A Helical Minibinder for an Archaeal Roadblock/LAMTOR2 Protein

The starting design was a three-helix binder of 63 residues that laid its second helix across an archaeal Roadblock/LAMTOR2 domain-containing protein, with the other two helices touching alongside. Every structure and every statement about binding here comes from computational prediction rather than measurement.

Target sequence: MKVKRHSINLEKLLWKYGESKSGGRYMQEILERIIVDFVKNSGVIAASIMDADGLLIVSHAPNISEDEQEASAGLMSQLLITAREVSSAAGFGEVQNLMTEAEKGKLFVMNASDVYFGFFTEPNVSLGYIRVQAKRTVDKIKSSI

Starting binder: SYDEQVDKMSAKDQREYALFIRMHARASETKIDQGDGSAEYSREEVAYLREVARAVEEKARNQ

Modelled complex:
Amino acid sequence: MKVKRHSINLEKLLWKYGESKSGGRYMQEILERIIVDFVKNSGVIAASIMDADGLLIVSHAPNISEDEQEASAGLMSQLLITAREVSSAAGFGEVQNLMTEAEKGKLFVMNASDVYFGFFTEPNVSLGYIRVQAKRTVDKIKSSI
Amino acid sequence: SYDEQVDKMSAKDQREYALFIRMHARASETKIDQGDGSAEYSREEVAYLREVARAVEEKARNQ
Repeated sequence: MKVKRHSINLEKLLWKYGESKSGGRYMQEILERIIVDFVKNSGVIAASIMDADGLLIVSHAPNISEDEQEASAGLMSQLLITAREVSSAAGFGEVQNLMTEAEKGKLFVMNASDVYFGFFTEPNVSLGYIRVQAKRTVDKIKSSI
Repeated sequence: SYDEQVDKMSAKDQREYALFIRMHARASETKIDQGDGSAEYSREEVAYLREVARAVEEKARNQ
């Protein structure tokens, strides 16, 4: 039997979460605001934040239908899951950045430490500008979590 | 019980709770790395919190 080396009270931790949520310290709302600002400033089609298993945390896609927004978030998640499987199988470690460049659009996924940040763009966007905005957004996500 | 309380949460709330846990673990780790004695959790406790967050994320995935 392992000797326990911590005294964390999980019920107290859950209670603190509940207090934080009712007091307006809502992490999901903070992350949502960050990606809303990114979409507005960069003009990308859609943006999402996912956990390491590809589960959606927040997404924003103001100019497409709800069904299209859900589908785009699912595609970003699938790309992340597959890339992490490939990287692991090859022994390359943690995925840092992904991009697909296609005739009708581009898809990006970036490591933001405990989460991943993904977005879709039209094909003719300025990559320099997009990468600067995305880097700033990743930095905001990291400092928020 | 704690497990029952977490199991009753929606998948959305479970993911939010997991993020909350990770935020607090990271804050302590940053203070430890800076030599700041005010960290709420030790390195061992940070590792444990990350395991707790992963377990909650798994519950959310399975809903």

Binder Y2, Y17, F20 and I21 covered a largely hydrophobic helical face formed by target L10, L13, L14 and Y17, while binder L19 and M23 reached target I57, M27 and I145. Salt bridges joined binder D13 and E16 to target K21, binder E40 to target K16, and binder R61 to target D53. Each mutant was made from the template, the best design so far, and compared with it. Mutations always refer to the binder.

E45→N + L49→A was predicted to destabilize the complex. Both original residues lay in helix 3 against target I8, and E45 also hydrogen-bonded to the backbone of target S7. The shorter side chains may have left this loop uncovered, but the mutant could not be placed reliably.

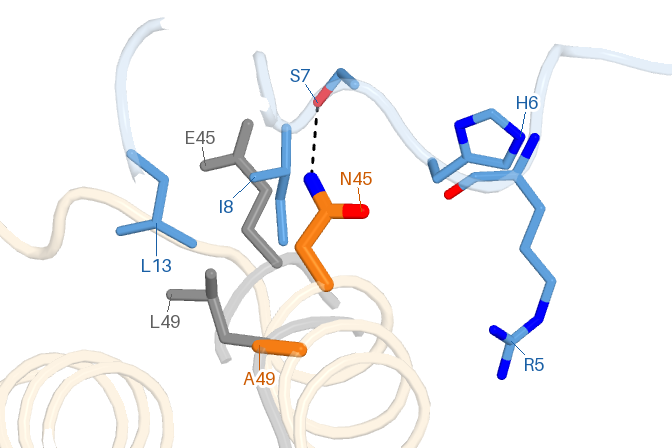
E45→N + L49→A near target S7 and I8, with old side chains in gray, new ones in orange and target residues in blue. Only one of the repeated predictions is pictured each time, with dashes for its possible hydrogen bonds; the text counts only contacts that most of the models share.

Y17→L + E57→I left predicted binding about the same. In helix 2, leucine kept contact with target L14 and Y17 but lost L13. In helix 3, isoleucine replaced a carboxylate unfavorably close to target D51 and D53 and met target L55. A loss and a gain may have canceled.

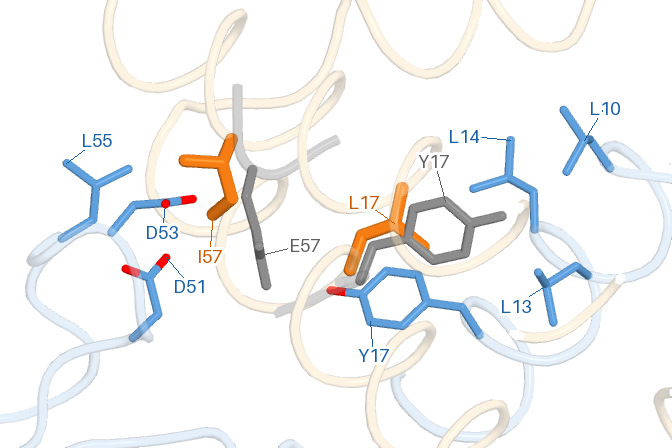
Y17→L + E57→I with target L13, L14, Y17, D51, D53 and L55.

With E40→R + R61→Q, predicted binding was weaker. Each mutation removed one partner of a salt bridge, the first from a binder loop to target K16 and the second from helix 3 to target D53. Lost charge complementarity is a plausible cause, although no dependable pose emerged.

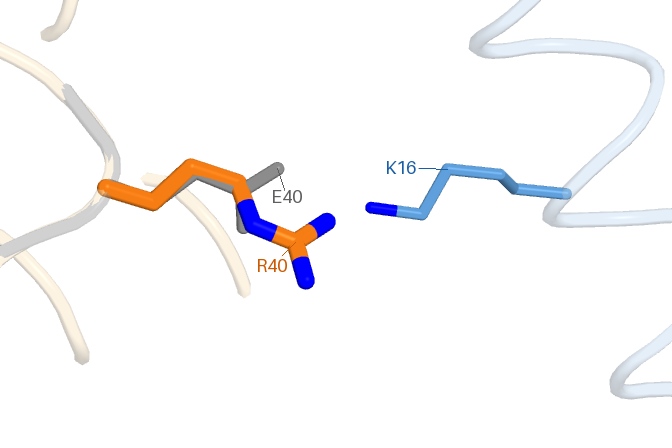
E40→R beside target K16, with the mutant overlaid on the template's pose.

Y2→S + K12→R made little difference to predicted binding. Serine in helix 1 still touched target L10 and E11, and binder V6 took up the contact with target L14, perhaps compensating for the missing ring. Arginine in helix 2 only grazed target Q28, against which lysine had rested.

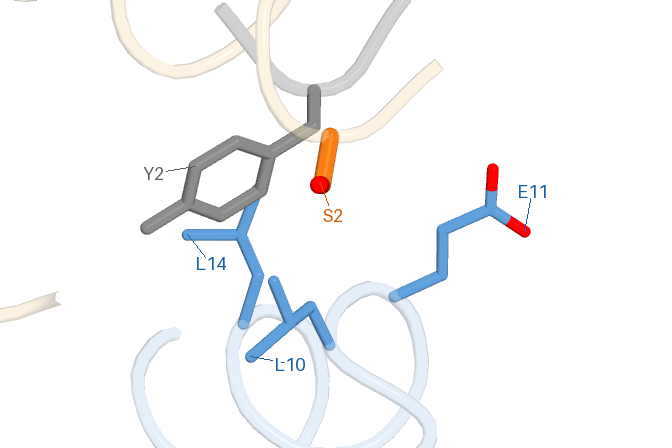
Y2→S with target L10, E11 and L14.

H24→K also had no clear effect on predicted binding. Neither side chain at this helix 2 position made lasting contact with the target.

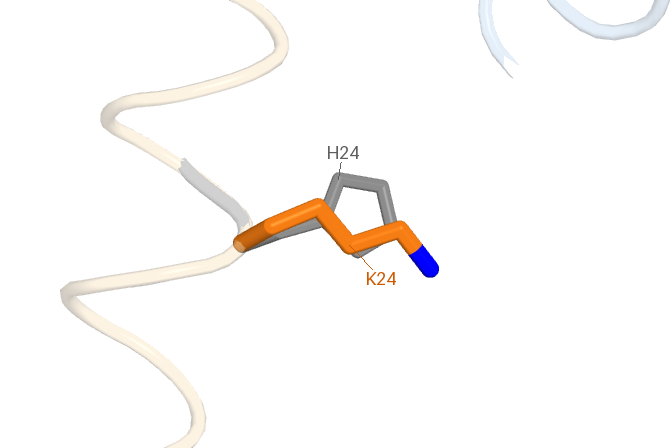
H24→K with the old binder overlaid on the new pose and no target residue close enough to draw.

Predicted binding weakened with Y2→V + F20→M, and the binder's placement became uncertain. The mutant lacked two rings, one over target L10, E11 and L14, the other in helix 2 against target K16, Y17 and S20. Since serine had been tolerated at position 2, suspicion fell on the loss of F20.

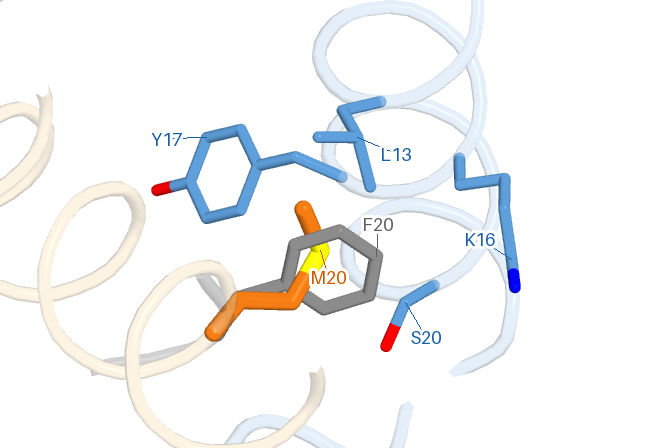
F20→M with target L13, K16, Y17 and S20.

Y2→F + F20→L was predicted to destabilize the complex greatly, again without a trustworthy pose. Position 2 remained aromatic this time. That strengthened the inference that position 20 needed a broad, flat side chain, though neither mutation was tested alone.

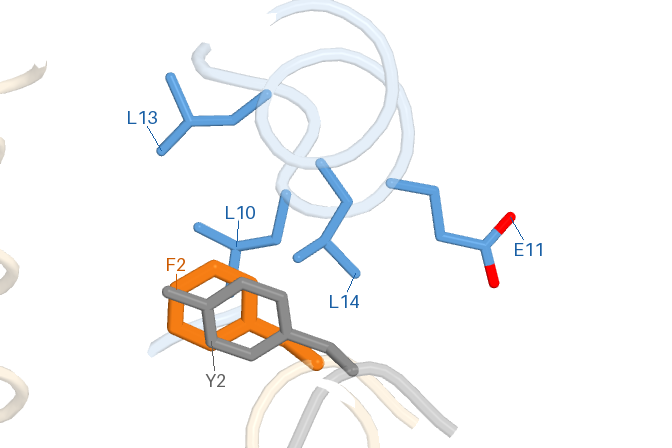
Y2→F with target L10, E11, L13 and L14.

R26→N left predicted binding essentially unchanged. This helix 2 residue exchanged a hydrogen bond to target S113 for one to D114 and also touched target I145, so one polar contact apparently substituted for another.

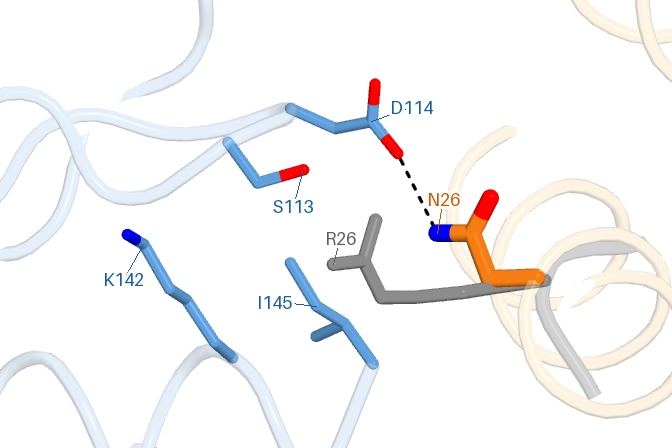
R26→N with target S113, D114 and I145.

F20→W + R22→K was predicted to stabilize the complex and became the template. Tryptophan kept the contacts with target K16 and Y17, reached L13 and hydrogen-bonded to S20. Its larger ring and indole NH suit a site that is both hydrophobic and polar. Lysine, also in helix 2, settled against target D114, which arginine had only brushed, and binder R15 gained a salt bridge to target D53. Either mutation could have contributed.

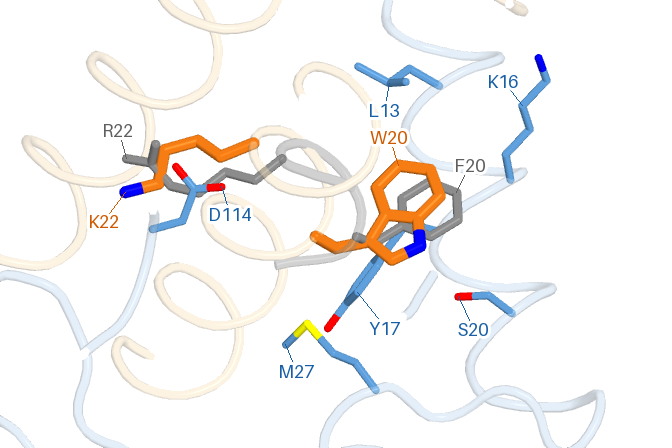
F20→W + R22→K with target L13, K16, Y17, S20 and D114.

H24→K + T30→K gave weaker predicted binding. In this template, binder H24 rested against target I145, a contact that lysine did not keep. Position 30 had no regular target partner before or after.

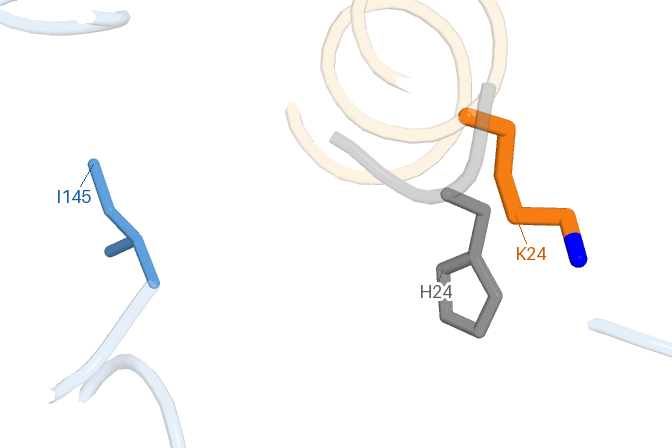
H24→K, from the double mutant, beside target I145.

H24→K alone was likewise predicted to destabilize the complex, showing that this mutation sufficed for a loss. The contact with target I145 again disappeared. A substitution that had been neutral earlier was probably costly now because the histidine had acquired a partner.

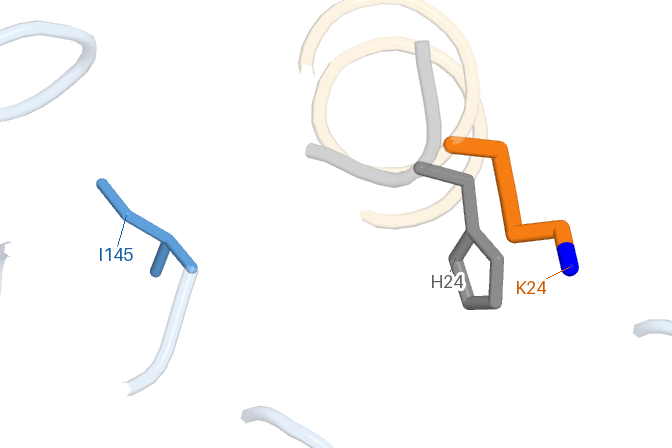
H24→K as a single mutation beside target I145.

For E16→F + Y17→E, predicted binding was much weaker and no reliable pose was found. In helix 2, E16 had hydrogen-bonded to target Y26, and binder Y17 had covered target L14 and Y17. Placing a carboxylate on that hydrophobic patch was probably expensive, though the bulky phenylalanine may also have fitted poorly.

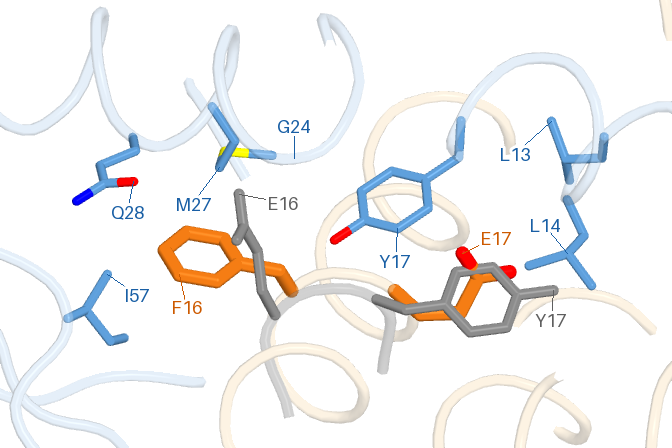
E16→F + Y17→E with target L14, Y17, Q28 and I57.

Y48→W + V52→M scarcely altered predicted binding. In helix 3, tryptophan hydrogen-bonded to target H6 but gave up tyrosine's contacts with target I8 and L10. Methionine met target L10 as valine had. The added bulk brought no evident benefit at this edge.

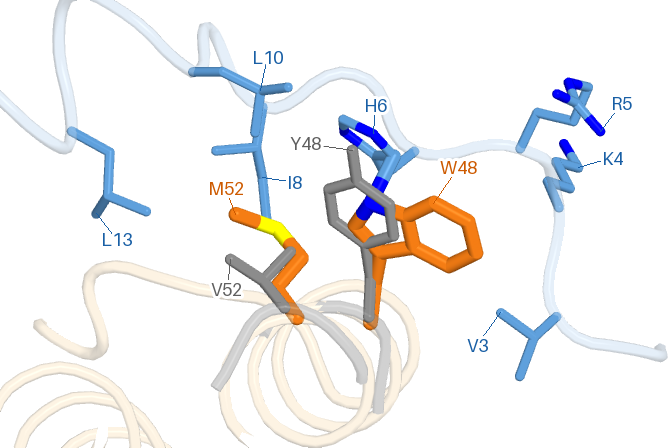
Y48→W + V52→M with target H6, I8 and L10.

R15→S + Y17→L was predicted to destabilize the complex severely. From helix 2, R15 had formed salt bridges to target D51 and D53 and lain against L55, all of which serine lost. Leucine preserved the contacts with target L14 and Y17 and had been tolerated in an earlier pair, making the missing arginine the likelier cause.

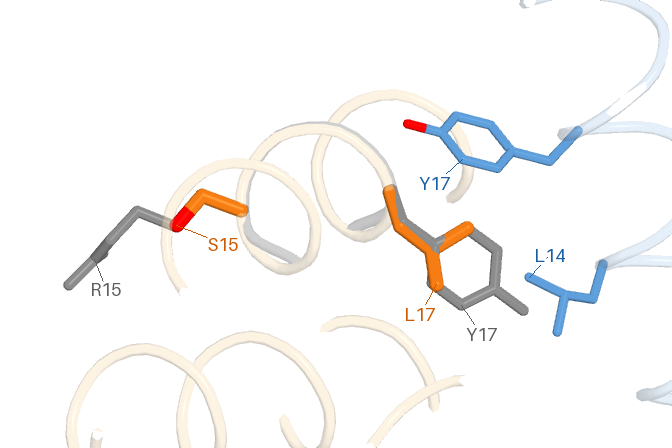
R15→S + Y17→L with target L14 and Y17, the old binder overlaid on the new pose.

D13→S + L19→Y made predicted binding far weaker. Serine lost the salt bridge from helix 2 to target K21. L19 had nestled among target M27, I57, D114 and V115, whereas tyrosine met target L56, G74 and S77 in a shifted pose that also broke the salt bridges of binder R15. The ring may have been too large for the leucine site, but the two effects were not separated.

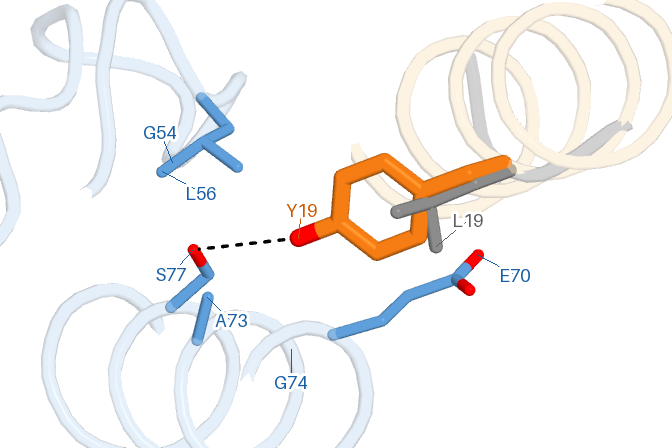
L19→Y with target L56, G74 and S77, the old binder overlaid on the new pose.

With D3→E + E16→M, predicted binding was stronger, and this mutant became the template. Position 3, in helix 1, stayed clear of the target. Methionine traded glutamate's hydrogen bond to target Y26 for contact with target Q28 and I57. A flexible, nonpolar chain plausibly suited this spot better than a charge, although it was not tested by itself.

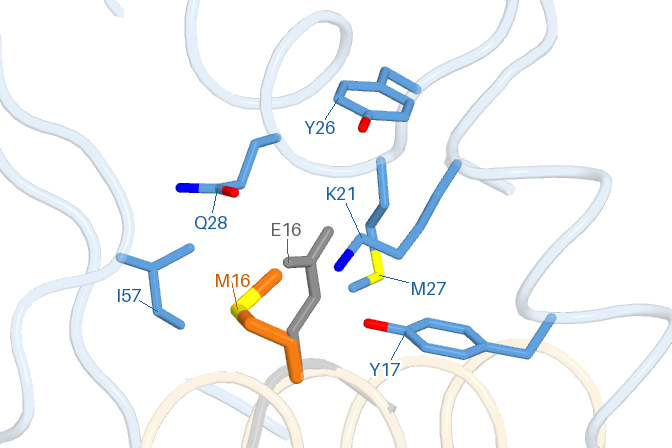
E16→M with target Y26, Q28 and I57.

K12→R was predicted to stabilize the complex and was carried forward. Lysine had no persistent partner in this template, while the longer arginine hydrogen-bonded to the backbone of target L56. Binder M9 also regained contact with target L14. Arginine had not made that hydrogen bond alongside Y2→S in the starting design, so its benefit apparently depended on context.

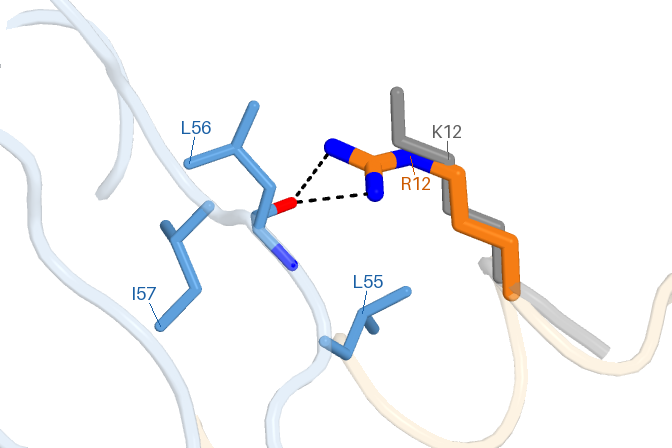
K12→R with target L55, L56 and I57.

R26→H + E40→K weakened predicted binding. R26 had by now formed a salt bridge to target D114, which histidine hardly reached. At position 40, lysine turned an attraction to target K16 into a meeting of like charges. Both mutants with a positive charge there fared worse, although each carried a second mutation.

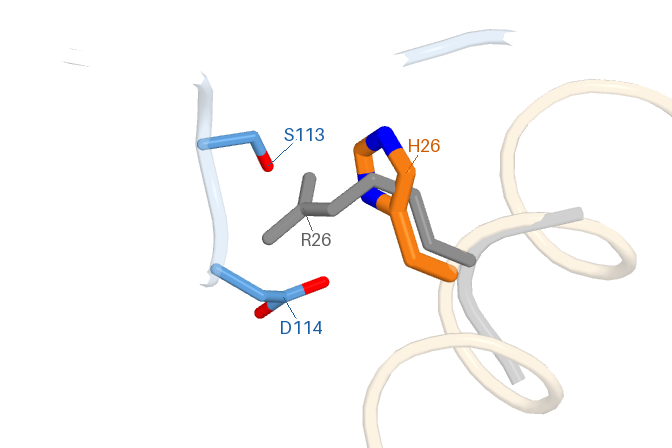
R26→H with target S113 and D114.

R15→Y + I21→V led to much weaker predicted binding. Tyrosine still touched target L55 but could not replace the salt bridge to D51, and the shorter valine in helix 2 drew back from target L13. Binder R12, M16 and L19 also lost contacts. As with R15→S, removing the charge beside the target's aspartates probably mattered.

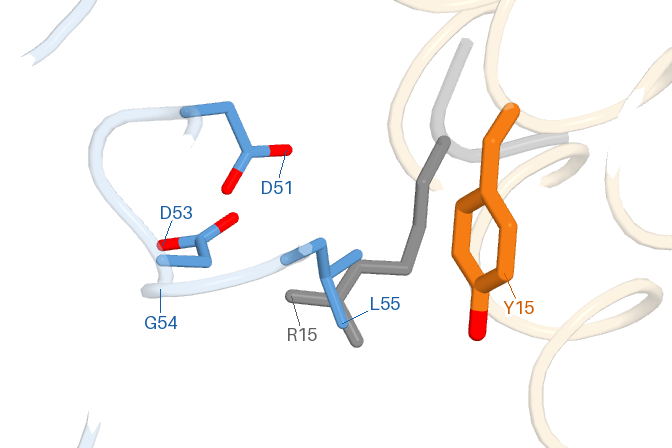
R15→Y with target D51, D53 and L55.

The best design carried D3→E + K12→R + E16→M + F20→W + R22→K. Its interface was modeled with confidence, and its predicted binding was far stronger than that of the starting design.

Final binder: SYEEQVDKMSARDQRMYALWIKMHARASETKIDQGDGSAEYSREEVAYLREVARAVEEKARNQ

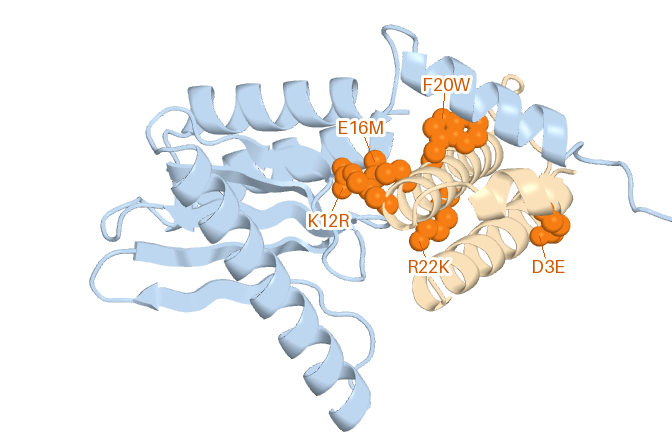
The final complex, with the target in pale blue, the binder in pale orange and side chains that differ from the start as orange spheres.

The predictions favored an interface carried by helix 2, with a closely fitted hydrophobic center. That meant tryptophan at binder position 20 against target L13, K16, Y17 and S20, leucine at 19 and methionine at 16 near target I57, and tyrosine or perhaps leucine at 17 over target L14. Binder I21 covered target L13, and H24 covered target I145. Around this center, the favored design placed arginine at 15 by target D51, at 12 by the L56 backbone and at 26 and 61 by D114 and D53, with binder D13 and E40 facing target K21 and K16.

Binder positions 2, 48 and 52 allowed some variation. The predictions argued against replacing the ring at 20 with methionine or leucine, putting tyrosine at 19 or an acid at 17, removing the charge at 15, reversing it at 40, or shortening 45 and 49 together. Lysine at 24 was disfavored once histidine reached the target. Most of these preferences were inferred from paired mutations and are correspondingly tentative.